The target is the YitH acetyltransferase (GNAT) domain-containing protein from an Oscillospiraceae bacterium.

Target sequence: MLEMKPVRNPGLILQLFEKEKIPFSEGCGAFGIAQGETLLGYCLFRMGPAVKMLAIRCEDRFLLDGLLRAALNHSSLSGAAEADFSAISGPMRESLDQLGYFKKEPLPIEWFFSACKPCKGMI

Starting nanobody sequence: EVQLVESGGGLVQAGGSLRLSCAASGFTVSSNPMYWYRQAPGKEREWVAAINTSGRTNYADSVKGRFTISRDNSKNTVYLQMNSLKPEDTAVYYCNVFIERGPVIIDPYWGQGTQVTVSS

All structures and binding effects described here were predicted, and none were measured.

## Variant 1: I106R

With I106R in CDR3, the nanobody was predicted to bind far more weakly than the starting design. Both residues made a backbone hydrogen bond with target L39, and arginine added packing against target L12 and L39. However, it also brought a positive charge close to the target's K19, and that repulsion may have outweighed the extra packing.

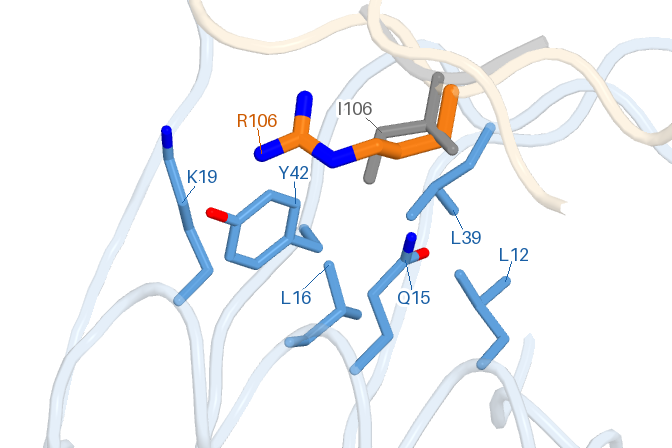
I106R near target L12, K19 and L39, with the old side chain in gray, the new one in orange and target residues in blue. Only one of the repeated predictions is pictured each time, with dashes for its possible hydrogen bonds; the description keeps to bonds found in a majority of the models.

## Variant 2: N58R and F98E

Predicted affinity fell sharply when N58R in CDR2 was paired with F98E in CDR3. Originally, the binder's N58 had only grazed target L14, while its F98 lay against target N9 and L12. The variant could not be placed reliably on the target. A charge beside that leucine seems unfavorable, but neither substitution can be blamed individually.

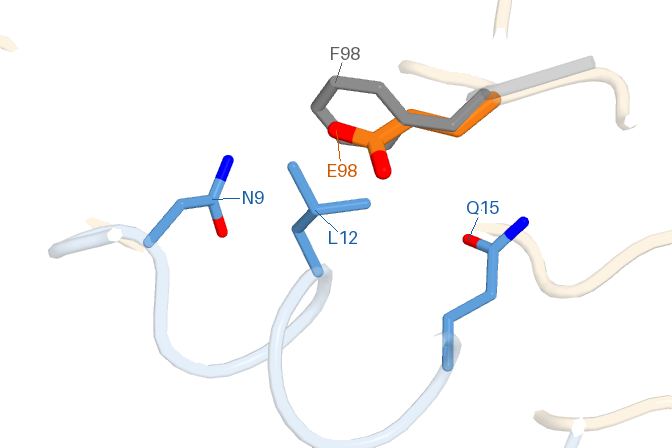
F98E near target N9, L12 and Q15, with the variant overlaid on the earlier design's pose.

## Variant 3: P103V and P108L

The CDR3 substitutions P103V and P108L caused a large fall in predicted affinity. The backbone of P103 had hydrogen-bonded to target K19, and P108 had rested against target E37 and T38. No dependable complex emerged for comparison. Because proline restricts the backbone, one or both may have helped hold the loop in shape.

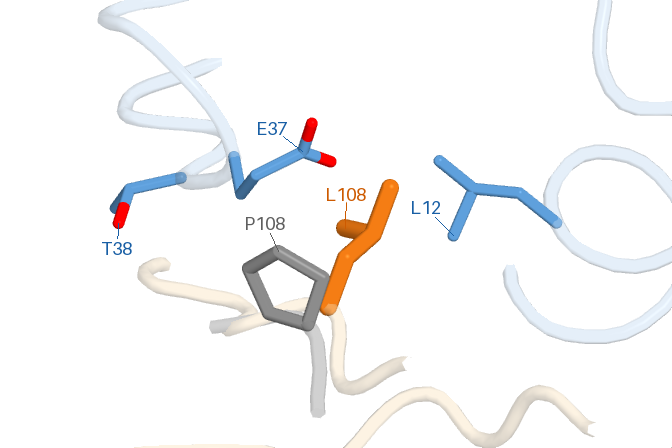
P108L with target L12, E37 and T38.

## Variant 4: R101Y

R101Y, also in CDR3, was predicted to weaken binding. Arginine had only brushed target T38, and tyrosine found no lasting partner. The binder's F98 also lost its packing against target N9, but these small changes do not clearly explain the decline.

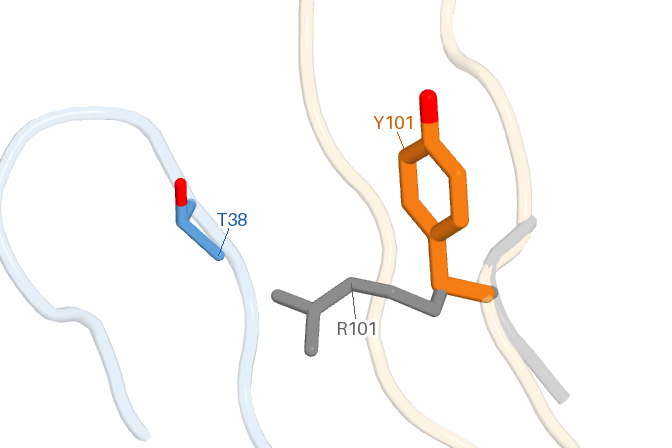
R101Y shown with target T38.

## Variant 5: Y35L

In CDR1, Y35L left predicted affinity essentially unchanged, so the starting design remained the incumbent. Tyrosine had packed against target G11 and Q15 and hydrogen-bonded to both, whereas leucine kept only the G11 packing. A new hydrogen bond from the backbone of binder T53 to target E18 may have compensated, or the tyrosine's bonds may have been worth little more than bonds to water.

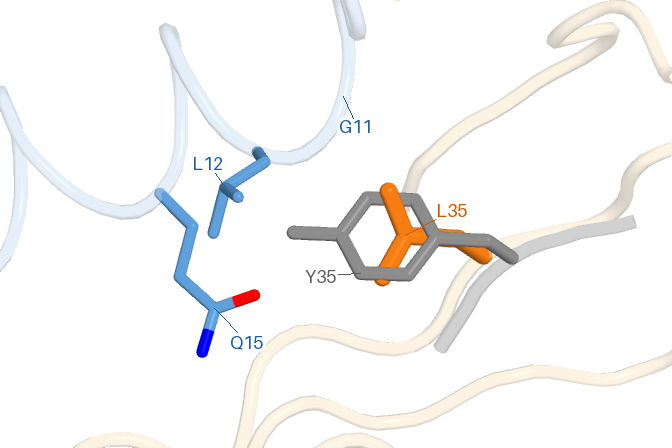
Y35L beside target G11, L12 and Q15.

## Variant 6: S30G and N58Y

A variant combining S30G in CDR1 with N58Y in CDR2 was predicted to bind about as tightly as the incumbent and was not kept. Binder position 30 had no stable contact before or after. Tyrosine at 58 leaned more fully on target L14 than asparagine had, while binder F98 lost its contact with target N9.

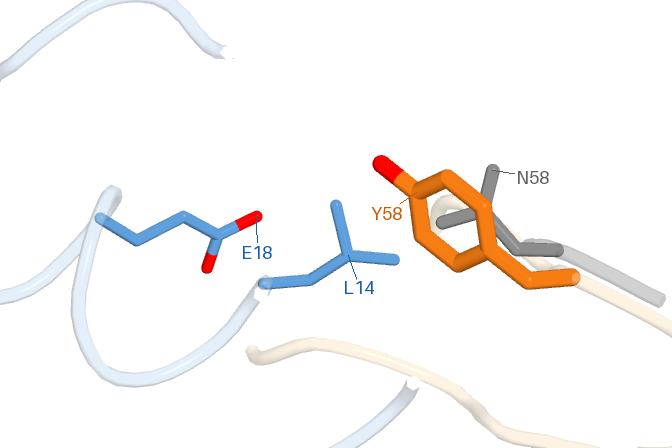
N58Y beside target L14 and E18.

## Variant 7: T53R and R101H

Predicted affinity held level with T53R in CDR2 and R101H in CDR3, and neither was carried forward. Arginine at 53 turned a marginal contact with target E18 into a salt bridge, histidine at 101 had no consistent partner, and binder E100 gained a hydrogen bond to target Q15. Polar groups must shed water to pair up, which may explain why the new bonds brought no net gain.

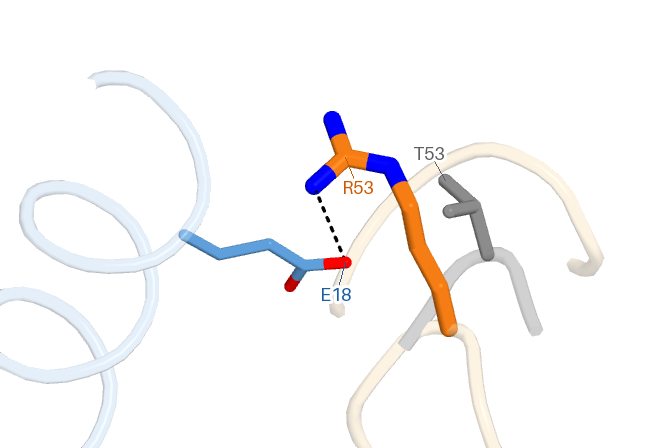
T53R with target E18.

## Variant 8: F98T

On its own, F98T lowered predicted affinity steeply. Phenylalanine had packed against target N9 and L12, with its backbone hydrogen-bonded to target Q15. The threonine variant gave no trustworthy binding arrangement, so its contacts are unknown. A small polar side chain probably could not cover the surface that the ring had occupied.

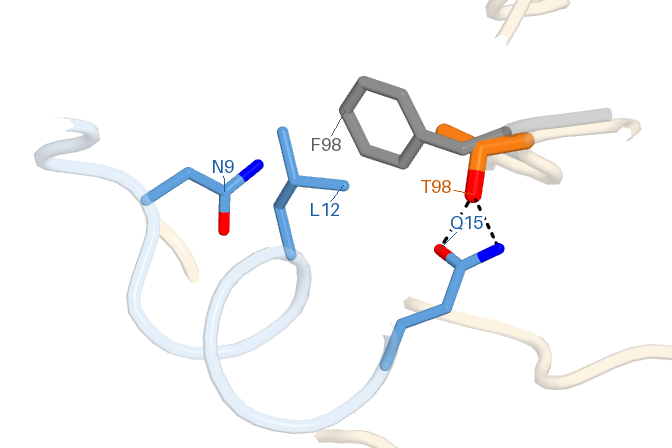
F98T with target N9, L12 and Q15.

## Variant 9: P33M and N52T

With P33M in CDR1 and N52T in CDR2, the nanobody was predicted to bind far more tightly, and it became the incumbent. Proline had touched only target Q15, but methionine extended across L14, Q15 and E18 on the target helix. Threonine at 52 retained little of asparagine's packing against target E18, and binder F98 lost contact with target N9.

The broader reach of the long, flexible methionine is a plausible source of the gain. Since the substitutions arrived together, though, their contributions cannot be separated.

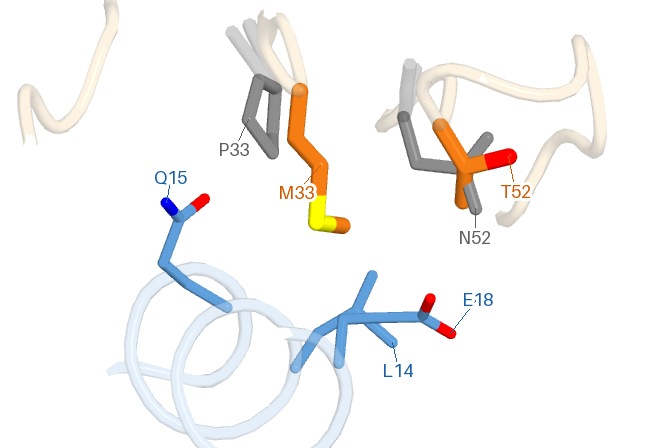
P33M and N52T beside target L14, Q15 and E18.

## Variant 10: N58T and E100D

Adding N58T and the CDR3 substitution E100D to the new incumbent made predicted affinity fall substantially. Threonine gave up asparagine's faint contact with target L14. Aspartate kept the packing against target K19 and added a salt bridge to it, while binder V104 gained contact with target L40. These mostly favorable-looking changes do not account for the loss.

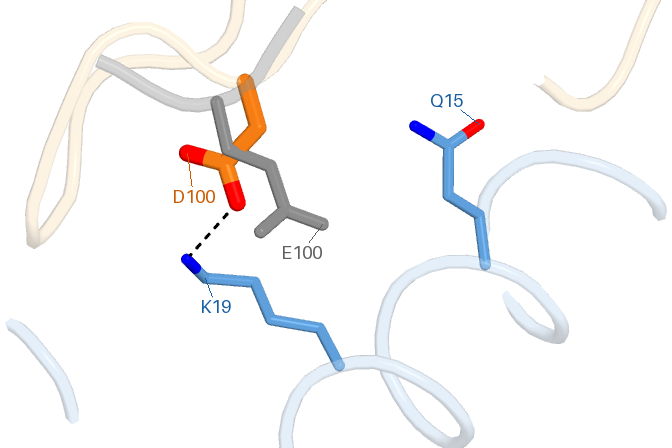
E100D near target Q15 and K19.

## Variant 11: S30G

Predicted affinity rose with S30G alone, which joined P33M and N52T in the incumbent. Neither serine nor glycine held a stable contact with the target, so any effect was presumably indirect, perhaps through greater backbone freedom in CDR1. The same substitution had brought no gain in variant 6, where it came with N58Y and the loop still contained P33. Its value may depend on that context.

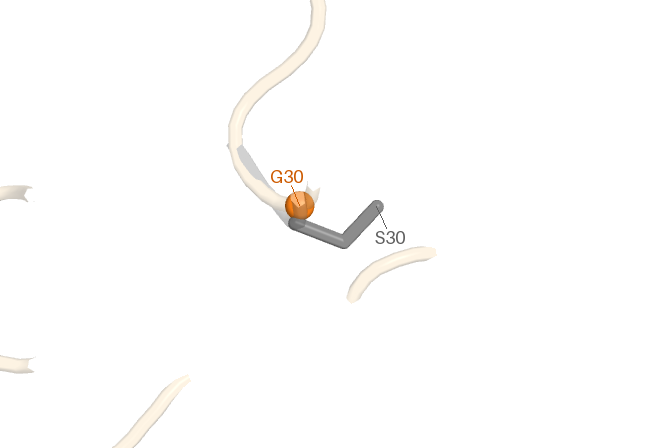
S30G, with no target residue near enough to be drawn.

## Variant 12: M33N and V104R

The pairing of M33N in CDR1 with V104R in CDR3 was predicted to bind much more weakly than the incumbent. Methionine had spanned target L14, Q15 and E18, and valine had sat against target R57 and E59. The new complex was too uncertain to interpret. Asparagine may have covered less of the helix, and arginine may have been repelled by target R57 despite the nearby glutamate.

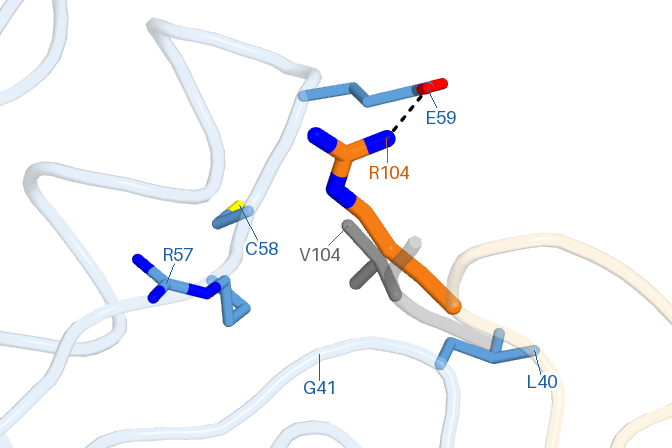
V104R with target L40, R57 and E59.

## Variant 13: N58V and F98W

N58V together with F98W produced a steep drop in predicted affinity. Valine touched target L14, as asparagine did in the incumbent. Tryptophan stayed against target L12 but met target Q15 through a backbone hydrogen bond in place of packing. Elsewhere, binder M33 lost target E18, and framework residue W47 lost target L14. The larger ring may have nudged the binder along the helix, although valine could also have contributed.

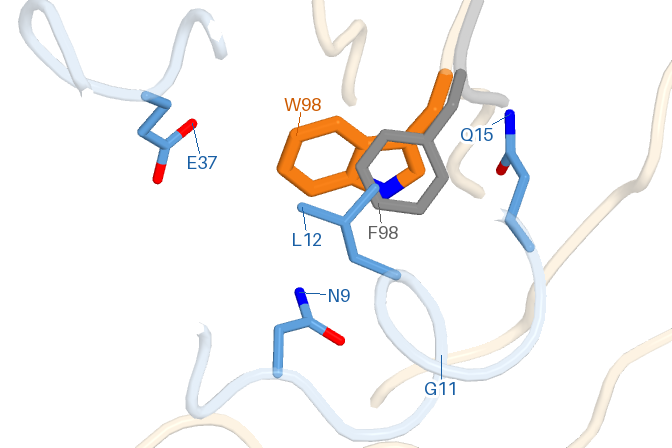
F98W near target N9, L12, Q15 and E37.

## Variant 14: M33S and E100D

Binding was predicted to be far weaker with M33S and E100D. Serine only skimmed target Q15 and E18, leaving most of methionine's footprint uncovered. Aspartate again formed a salt bridge with target K19, but among other shifts the backbone of binder P103 lost its hydrogen bond to that lysine. Reduced helix packing is a reasonable explanation, yet E100D had also been part of the large decline in variant 10, so either could be responsible.

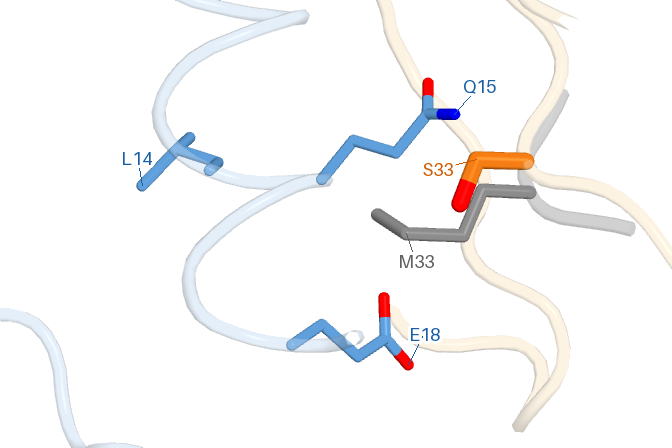
M33S beside target L14, Q15 and E18.

## Variant 15: I106W

The single substitution I106W sent predicted affinity far below the incumbent's. Tryptophan preserved the backbone bond and packing with target L39 and also reached target Q15, L16 and K19. Its neighbors gave ground: binder F98 stopped packing against target Q15, binder E100 traded packing for a salt bridge with target K19, and binder P103 lost its bond to the same lysine. Taken with I106R, this suggests that large side chains here disturb the surrounding interface.

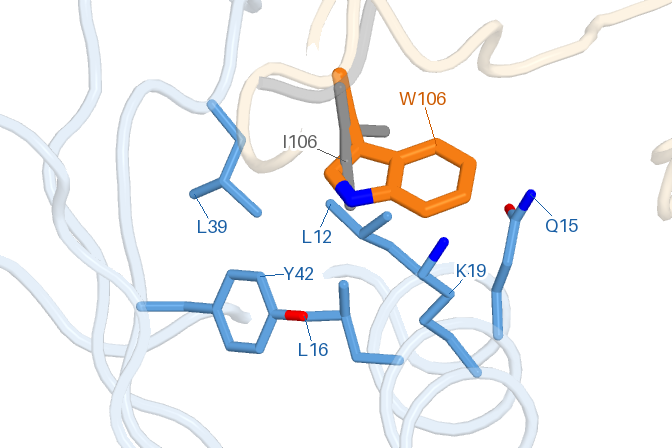
I106W among target Q15, L16, K19 and L39.

## Variant 16: F98N

The F98N variant was predicted to bind more weakly, and the incumbent stayed. Asparagine still touched target L12 and replaced the ring's packing against target Q15 with hydrogen bonds. Meanwhile, binder M33 lost target L14, and binder W47 lost target G11. Polar bonding apparently did not make up for the fit of phenylalanine.

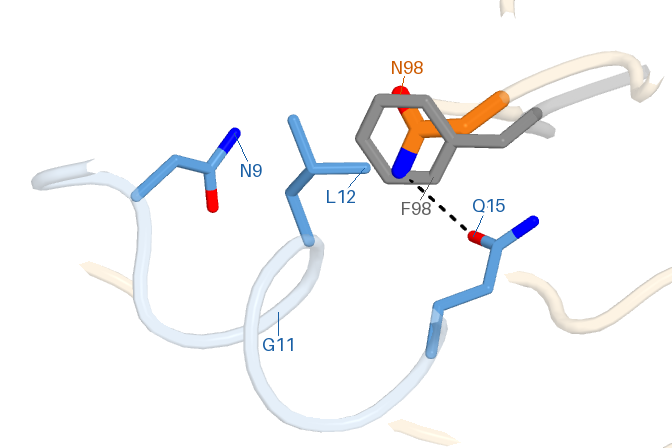
F98N near target N9, G11, L12 and Q15.

## The final design

The best design was variant 11, carrying S30G, P33M and N52T. It was predicted to bind far more tightly than the starting nanobody, and its interface was modelled with confidence.

Final sequence: EVQLVESGGGLVQAGGSLRLSCAASGFTVGSNMMYWYRQAPGKEREWVAAITTSGRTNYADSVKGRFTISRDNSKNTVYLQMNSLKPEDTAVYYCNVFIERGPVIIDPYWGQGTQVTVSS

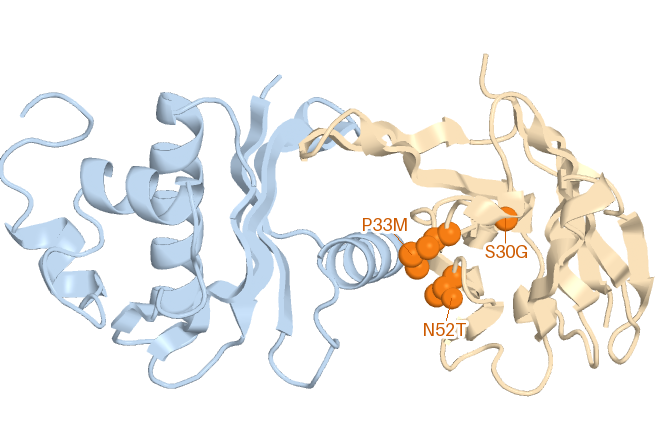
The final complex, with the target in pale blue, the binder in pale orange and the substitutions S30G, P33M and N52T as orange spheres.

## What this target wants from a binder

The predictions favor well-fitted, largely nonpolar packing along the target helix from P10 to K19. Binder M33, introduced alongside T52, covered target L14, Q15 and E18, while binder W47 covered target P10, G11 and L14. Phenylalanine at binder position 98, against target L12 and Q15, fared better than every variant that replaced it. Glycine at binder position 30 helped in this setting without any steady contact.

Polar contacts surrounded that packing: binder Y37, R56, D107 and W110 paired with target N9, E18, T38 and E37, respectively, though none of these was varied. CDR3 also met a target strand backbone to backbone, through binder I106 and target L39. There, the predictions favor isoleucine over arginine or tryptophan and, more tentatively, keeping the binder's P103, V104 and P108.

They argue against polar replacements at binder position 98 and, on evidence from paired substitutions, against tryptophan there, short polar residues at 33 and aspartate at 100. Binder position 35 was more forgiving and tolerated leucine. An extra salt bridge was a poor guide, since variants that gained one through binder position 53 or 100 were never predicted to bind more tightly.